# A nanobody at the tryptophan cluster of a CULT domain

Tryptophan is the signature residue of this site: three of them lie together, flanked by loops bearing hydrophobic and acidic side chains. The target is a CULT domain-containing protein from Filarioidea, possibly one domain of it, and the binder is a 121-residue nanobody. All structures and effects here come from computational prediction and may not match real binding.

Target sequence: MLVGGARSGSWSGSRAKGGDVVSSNILIDIQVYHRYMYLLWLMCYVVLTVPAGSMTLLCRNCGHSIVKGSALTNEKSAKAIRSYNMSILGRNQLVQVFENAVPEKFDVITASTAELELTGKSHIADTWWPNYEWTVCICPRCGFHLGWSFQSGNIQAKVHKSFVGLVLDYLISEGYVNVMTWVPQFGDG

Starting nanobody: QVQLQESGGGVVGPGGSLRLACAFSGRLSSNYRLAWFRQTPGEERDFVAAISWSGSRTSYGDFVEGRFTITRDNAKNTVNLQMNFLKPEDTADYYCAAADQYRPSGTIRYWGQGTQVTVSS

The predicted pose of the binder on its target:
């Protein structure tokens, strides 16, 4: 299915397409009209039926599926410099903004689980969630940095809590990709 | 083990230009952004410019106002800051830094020794 439709909308005049007697011009125009109306109905149908079940955020760099909307959470941190709410995959999500020392600001959402590859060791220093160690997370398909895993653990505790922080600007919704004519490459690669 | 060495500082008149260079050695990986900061006595360091490891993303402090350009030479392991239209308020010590762009918060661990830029009539 093509998003953005056919680009060849210009009609060169006479004799570019099909024979032209007066009555066959009318018949040709009717057939072309029905084809365009059919294509328009297909495009409208696709737009109107883009499922609310495009419930997945994708890696903006390569399109790999990263997180389902059902896994999104709202793990608050006092270290966020600001926050706001946003509708993401039909869910009201807390977006928290953090800043690293570079400086660089990140609009972060959280999830209980995601399709990520953890790289390197975990660290407690410089964490955005106190008492949680962080580990860098990359896209398992293309290696693009997408965020961090945060893990709280006490050897004496029976349960270790973990979640992931994902950089919102490094993700794109599956539904959005399906209706765009192009997806810009995003990030430092 | 990571070492950063600035060069190119000096004295210049208002409206003049200087080109700073930062040579880096040691084990830096693609995780690092390279940056310039500046400091006047008694003040905290101000962010001037940063560039990603690949060179594809740059950012600048607001006071730069399009006058400075950060670039990177992968073959020479250098990062350069072209400074044009210099003003007296640009007088400062300029520091090269390397920051792990993936580390959530904290302080920058790798700094150069600094190079003085003086803009005076």
């Amino acid at each position: 299915m093509l998003v953005g439709g056919a680009r060849s909308g210009s009609w060169s005049g006479s004799r570019a397409k099909g024979g032209d007697v007066v009555s066959s011009n009318i018949l040709i125009d009717i057939q072309v009209y029905h084809r365009y109306m059919y294509l328009l109905w297909l495009m409208c149908y696709v737009v109107l039926t883009v499922p609310a079940g495009s419930m997945t955020l994708l890696c903006r760099n390569c399109g790999h599926s990263i997180v389902k909307g059902s896994a999104l959470t709202n793990e608050k941190s006092a270290k966020a410099i600001r926050s706001y709410n946003m509708s993401i995959l039909g869910r009201n999500q807390l977006v928290q903004v953090f800043e690293n020392a570079v400086p660089e600001k990140f609009d972060v959402i959280t999830a209980s689980t995601a399709e990520l590859e953890l790289t390197g060791k975990s660290h407690i220093a410089d964490t955005w969630w106190p008492n949680y160690e962080w580990t860098v997370c990359i896209c398992p398909r293309c290696g693009f940095h997408l965020g961090w895993s945060f893990q709280s653990g006490n050897i004496q505790a029976k349960v270790h809590k973990s979640f992931v922080g994902l950089v919102l600007d490094y993700l794109i919704s599956e539904g959005y990709v399906n209706v765009m004519t192009w997806v810009p490459q995003f990030g430092d690669g | 083990q990571v070492q950063l060495q600035e060069s190119g500082g000096g004295v210049v008149g208002p409206g003049g230009s200087l080109r700073l260079a930062c040579a880096f050695s040691g084990r830096l990986s693609s995780n690092y952004r390279l940056a310039w900061f500046r400091q006047t006595p008694g003040e905290e360091r101000d962010f001037v410019a940063a560039i990603s490891w690949s060179g594809s993303r740059t950012s600048y402090g607001d006071f730069v106002e399009g006058r400075f350009t950060i670039t990177r030479d992968n073959a020479k392991n250098t990062v350069n800051l072209q400074m044009n239209f210099l003003k007296p308020e640009d007088t400062a010590d300029y520091y090269c830094a390397a920051a792990d762009q993936y580390r959530p918060s904290g302080t920058i661990r790798y700094w150069g020794q600094g190079t003085q830029v003086t803009v005076s009539s």

Numbering runs sequentially along each chain, without an antibody scheme. At the outset, the binder's CDR3 places Pro104 against target Trp128, Trp134 and Trp148, while its CDR1 residue Arg33 pairs with target Glu104. Each variant is built from, and compared with, the working design, the best found so far.

## CDR2 and the target's valine–proline loop

The first change is Ala50Trp, in CDR2. Predicted binding is enhanced by it. Alanine only grazes target Val102, whereas tryptophan lies against Val102, Pro103 and Glu104 and hydrogen-bonds to the Pro103 backbone. Binder Arg57 also gains a salt bridge to target Glu104. The indole probably suits this loop because it offers both a broad nonpolar face and a hydrogen-bond donor. Trp50 joins the working design.

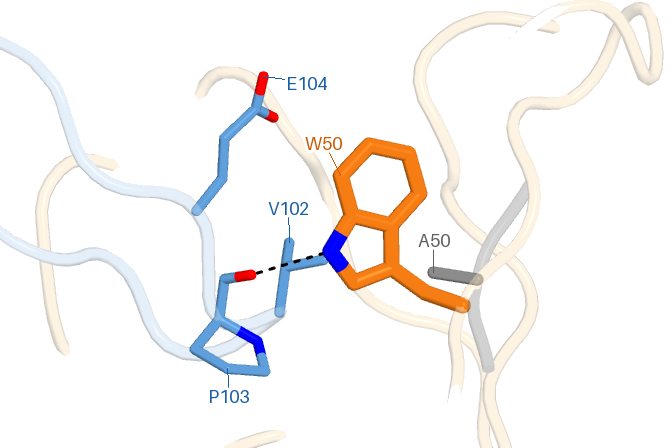
Ala50Trp beside target Val102, Pro103 and Glu104, with the old side chain gray, the new one orange and the target's residues blue. Throughout, dashed lines are the polar contacts of just the one model drawn; the text goes by what most predictions agree on, which may be fewer bonds.

## CDR3 in and around the tryptophan cluster

Arg109Lys leaves predicted affinity as it is. Neither side chain holds a steady contact with the target, and the charge is conserved. Arg109 stays.

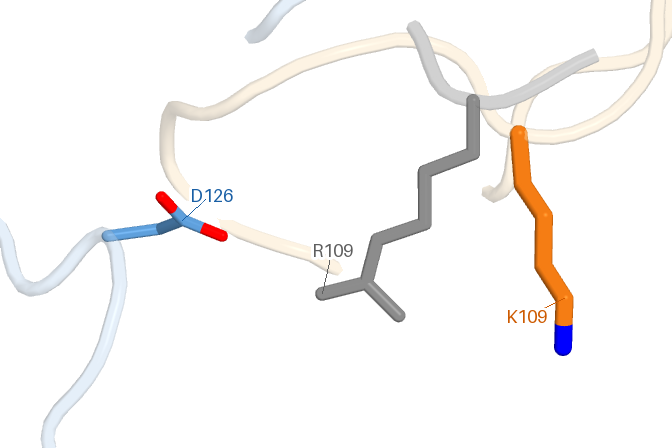
Arg109Lys, shown with target Asp126.

Given Gln101Arg/Pro104Tyr, the model expects greatly diminished binding. Arginine keeps the backbone hydrogen bond to target Asn100, adding a salt bridge to Glu104 and a hydrogen bond to Tyr170. Tyrosine reaches all three tryptophans, where proline in the working design engages two. However, target Asp126 loses its packing with binder Arg103 and its backbone pairing with binder Ser105. The larger residues may displace the loop, though their effects cannot be separated. Both are discarded.

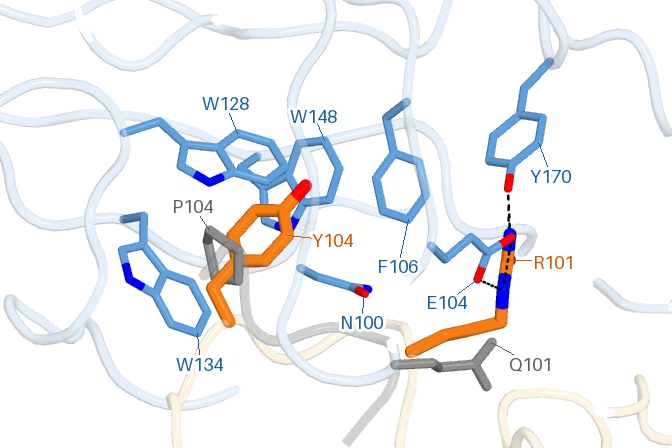
Gln101Arg/Pro104Tyr with target Asn100, Glu104, Tyr170 and the three tryptophans.

Modelled binding by the Thr107Lys variant resembles that of the working design. Threonine brushes target Ala101 and Asp126, and lysine brushes only Ala101. The added positive charge finds no partner, and Thr107 remains.

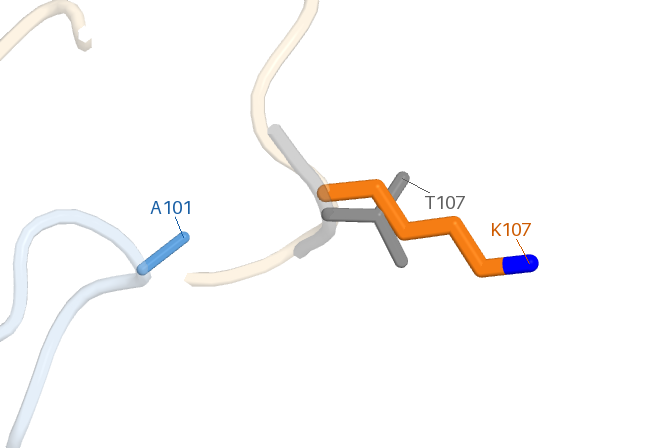
Thr107Lys near target Ala101.

The Ser105Tyr variant's predicted affinity decreases. Backbone pairing with target Asp126 survives, and the ring rests on Asp126 and Trp128, but serine's additional hydrogen bond to the Asp126 backbone disappears. A small hydroxyl-bearing side chain seems more useful here than extra aromatic surface, so Ser105 is retained.

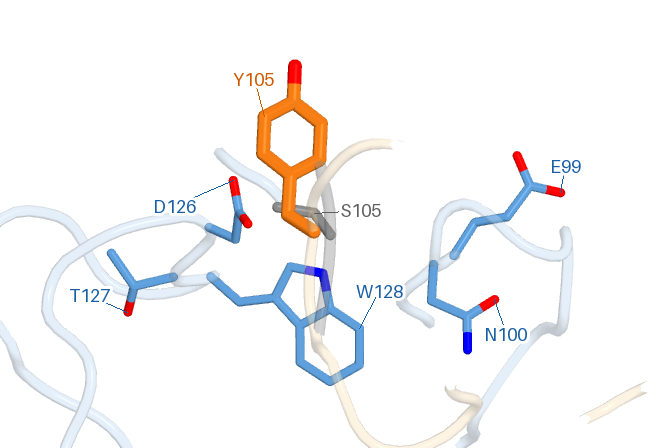
Ser105Tyr beside target Asp126, Thr127 and Trp128.

Next comes Asp100Ser/Pro104Val, which reduces expected binding. Binder position 100 stays marginal to the interface. Valine contacts target Thr127 and all three tryptophans, and its backbone hydrogen-bonds to Trp128. Binder Ser52 and Gln101 also gain contacts, with target Asp188 and Tyr170 respectively. Yet the same two interactions with target Asp126 vanish as in the earlier double change. Losing proline's rigidity is a plausible common cause, although neither variant isolates it. The pair is set aside.

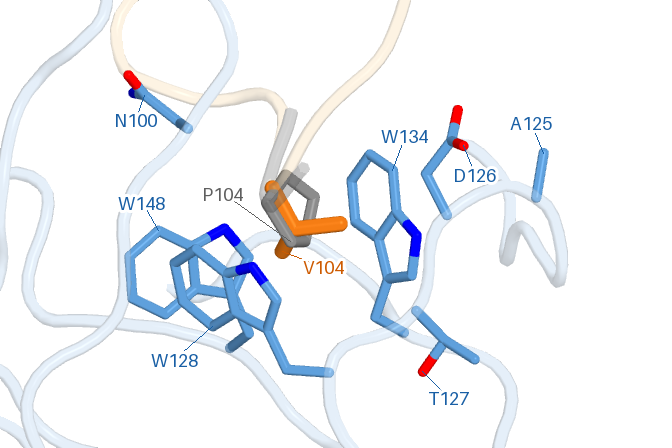
Pro104Val among target Asp126, Thr127, Trp128, Trp134 and Trp148.

Tyr102Phe makes no appreciable difference to computed affinity. Both rings lie against target Val136 and His145, and the binder's backbone still hydrogen-bonds to target Trp148. The hydroxyl appears dispensable, but the working design keeps tyrosine for now.

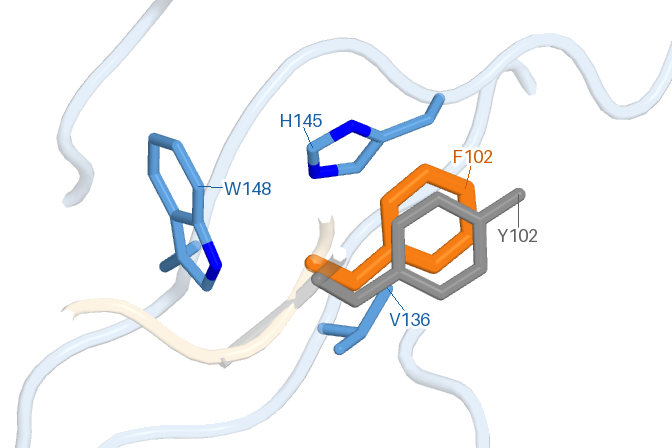
Tyr102Phe with target Val136, His145 and Trp148.

With Arg103Val, the model expects essentially unaltered binding. Valine gives up the salt bridge to target Asp126 but still packs against Asp126 and Trp134. This suggests that arginine's hydrocarbon portion matters more than its charge. Arg103 is left in place.

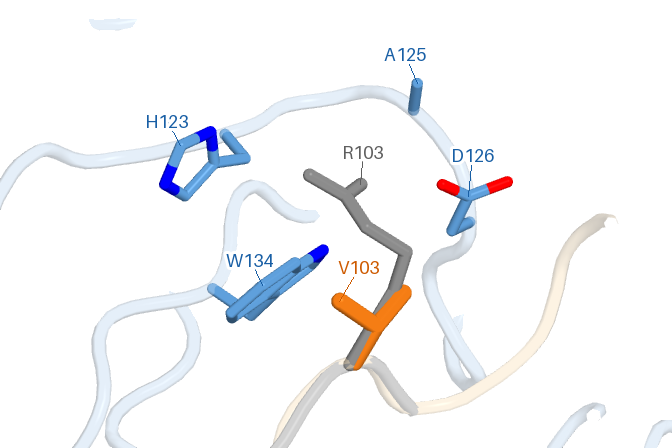
Arg103Val near target Asp126 and Trp134.

Predicted binding by the Tyr102Leu variant surpasses that of the working design. Leucine preserves the packing on target Val136 and His145 and the backbone hydrogen bond to Trp148, while neighboring binder Gln101 now leans on target Glu104. A compact aliphatic group may fit better than either ring, though such similar contacts explain little. Leu102 is carried forward.

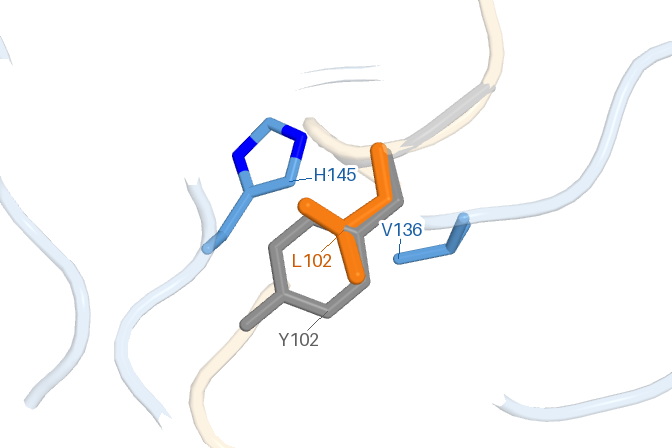
Tyr102Leu against target Val136 and His145.

The Gly106Ser variant's computed affinity falls. Position 106 hardly meets the target in either form, but the surrounding contacts shift. Binder Pro104 gains backbone pairing with target Trp128 and packing on Phe150, and binder Ser105 switches its backbone pairing from target Asp126 to Ala101. The salt bridge from binder Arg103 to target Asp126 is lost. Replacing glycine probably alters the loop's preferred shape, and in this setting the exchange is unfavorable. Gly106 stays.

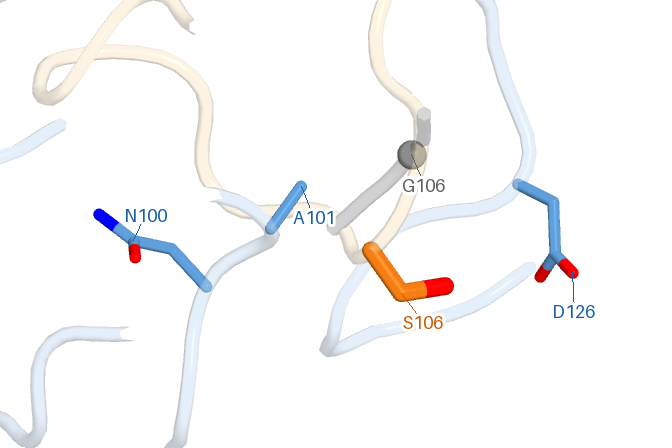
Gly106Ser with target Asn100, Ala101 and Asp126.

Ile108His has no clear effect on predicted binding. Isoleucine packs against target Ala101, while histidine makes no lasting contact. That small hydrophobic patch apparently contributes little, and the working design is unchanged.

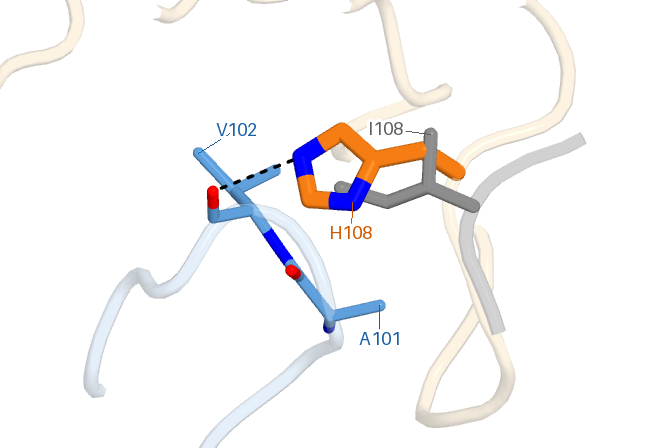
Ile108His near target Ala101 and Val102.

## CDR1, CDR2 and the edges of the site

Ser30Asn, in CDR1, leaves expected affinity about the same. Serine hydrogen-bonds to the backbone of target Asp188, near the chain's end, and asparagine has no steady partner. A bond to a potentially mobile tail may be worth little. Ser30 is kept.

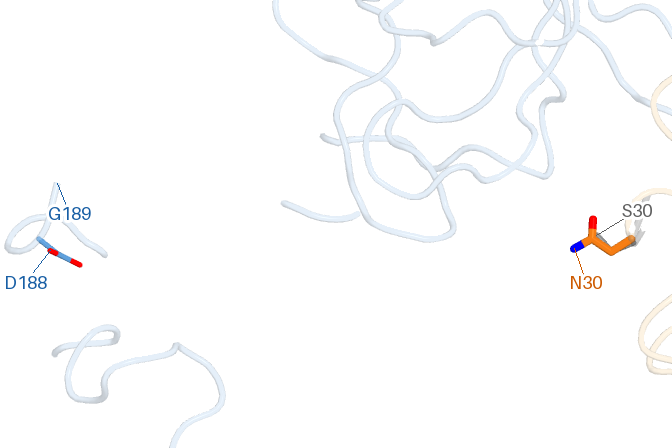
Ser30Asn beside target Asp188 and Gly189.

Given Trp50Ile/Ser52Thr, the model expects far weaker binding. It can no longer place the nanobody reliably, so new contacts cannot be assigned. Ser52 has no steady contact in the working design, whereas Trp50 covers target Val102, Pro103 and Glu104. Suspicion falls on the loss of tryptophan, but this pair alone cannot settle the matter. Neither change is adopted.

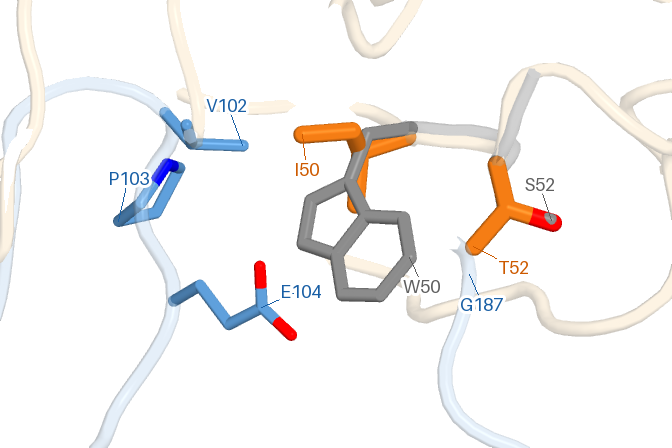
Trp50Ile/Ser52Thr laid onto the working design's pose, with target Val102, Pro103, Glu104 and Gly187.

## The central contacts and their neighbors

Modelled binding by the Gln101Lys variant matches that of the working design. Lysine trades glutamine's packing on target Glu104 and Phe106 for a hydrogen bond to Tyr170. The backbone bond to target Asn100 persists, suggesting that either long polar side chain can serve. Gln101 remains.

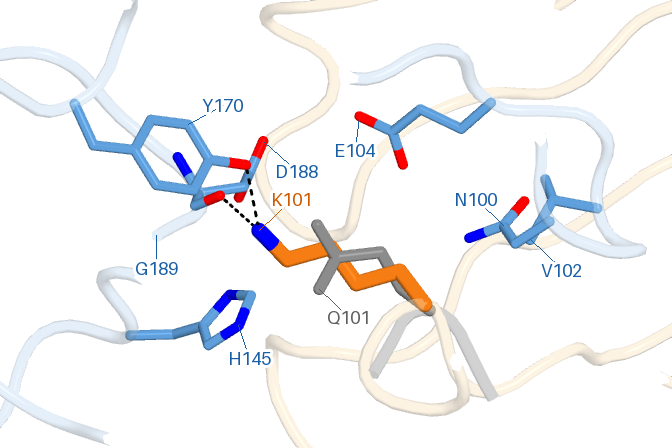
Gln101Lys with target Asn100, Glu104 and Tyr170.

The Pro104Gly variant's predicted affinity drops sharply. Proline nestles among target Trp128, Trp134 and Trp148, but with glycine no dependable binding arrangement emerges. Glycine removes both a nonpolar ring and a backbone restraint. Since the variants carrying tyrosine and valine also fare poorly despite ample packing, proline's shape and stiffness probably both count. It is retained.

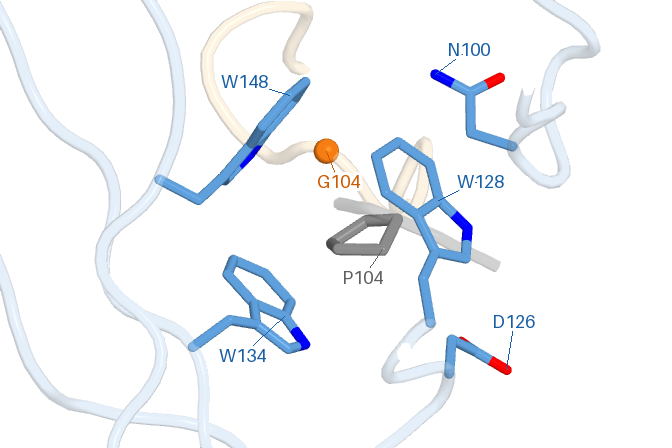
Pro104Gly with target Trp128, Trp134 and Trp148.

Trp50Ile is now examined alone, and expected binding is severely diminished. Once more the model cannot settle on a placement, so this change suffices without Ser52Thr. Isoleucine is hydrophobic, but it lacks the indole's broad face and cannot donate a side-chain hydrogen bond to the backbone of target Pro103. Trp50 stays.

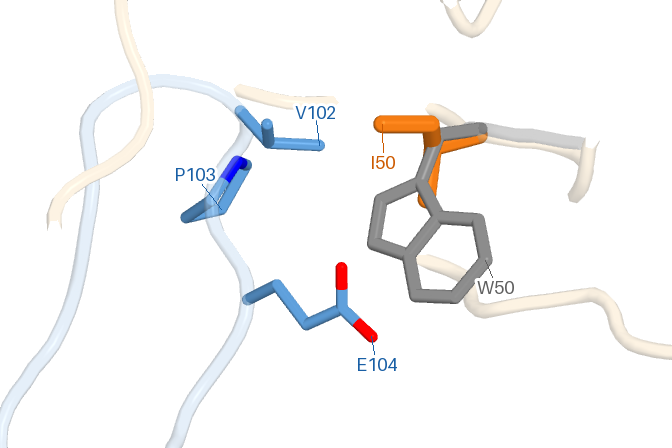
Trp50Ile laid onto the working design's pose, beside target Val102, Pro103 and Glu104.

Ser30Gly/Arg103Ser greatly weakens predicted affinity. Glycine loses the hydrogen bond to target Asp188, and serine still touches target Trp134 but forms no salt bridge to Asp126. Binder Ala99 leaves target Val102, which binder Phe47 now contacts. Binder Gln101 loses its packing on target Glu104 and swaps its backbone bond to Asn100 for a side-chain one. Earlier variants tolerate losing either the Asp188 bond or the salt bridge, so serine's small nonpolar surface or glycine's flexibility may be responsible. The two cannot be distinguished, and both are dropped.

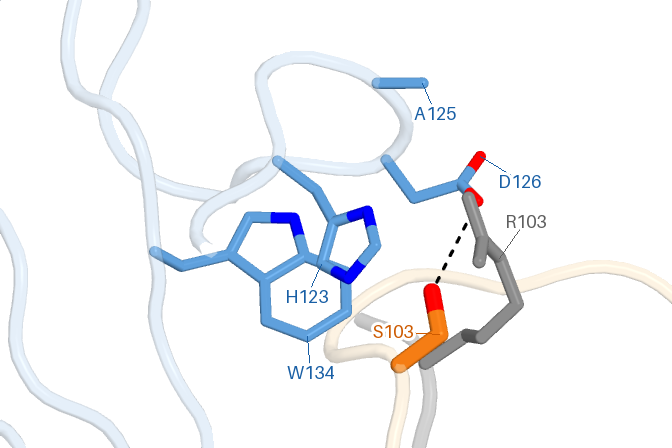
Arg103Ser near target Asp126 and Trp134.

With Gly106Ser/Ile108His, the model expects improved binding. Both new side chains make only glancing contacts. As with Gly106Ser alone, binder Pro104 gains backbone pairing with target Trp128 and packing on Phe150, while target Asp126 loses its salt bridge and backbone pairing. In addition, binder Ala99 now packs on target Ala101, and binder Gln101 releases target Glu104.

On this same working design, serine alone is unfavorable and histidine alone is neutral, so the benefit belongs to the combination. Replacing isoleucine may let the reshaped loop settle against target Ala101, although the contacts do not establish this. Both changes are kept.

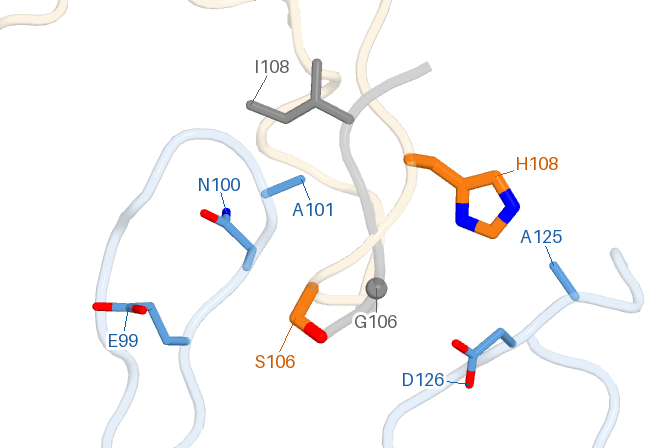
Gly106Ser/Ile108His with the previous binder laid onto the new pose, near target Asn100, Ala101 and Asp126.

## What the target asks of a binder

The best design is Ala50Trp/Tyr102Leu/Gly106Ser/Ile108His. It is predicted to bind far better than the starting nanobody, and its interface is modelled with confidence.

Final nanobody: QVQLQESGGGVVGPGGSLRLACAFSGRLSSNYRLAWFRQTPGEERDFVAWISWSGSRTSYGDFVEGRFTITRDNAKNTVNLQMNFLKPEDTADYYCAAADQLRPSSTHRYWGQGTQVTVSS

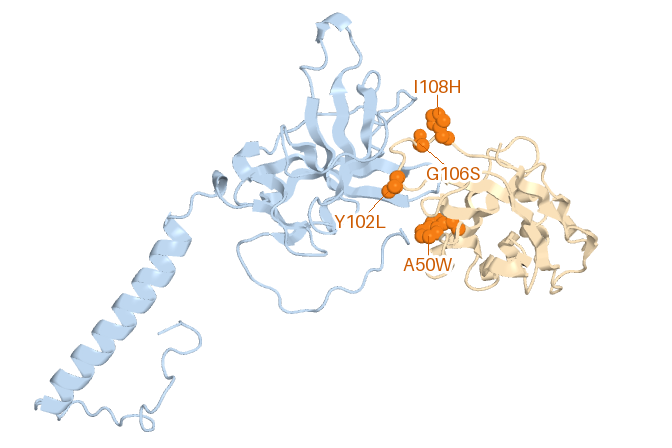
The final complex, with the target pale blue, the binder pale orange and the side chains that differ from the start as orange spheres.

The predictions favor two anchors. Binder Pro104 sits among target Trp128, Trp134, Trp148 and Phe150, and binder Trp50 covers the target loop from Val102 to Glu104, hydrogen-bonding to its backbone. Binder Arg33 and Phe47, never varied, also contact that loop.

Around these anchors, the model prefers leucine to an aromatic ring at binder position 102, facing target Val136 and His145, and serine to tyrosine at 105, facing the backbone of target Asp126. Binder position 103 appears to need nonpolar bulk against target Trp134 more than charge, while 101 accepts glutamine or lysine. Ser106 and His108 are favored as a pair.

The predictions argue against replacing either anchor, introducing Ser106 alone, or combining Gly30 with Ser103. They also caution against adding contacts for their own sake, since several variants touch more of the target yet are expected to bind less well.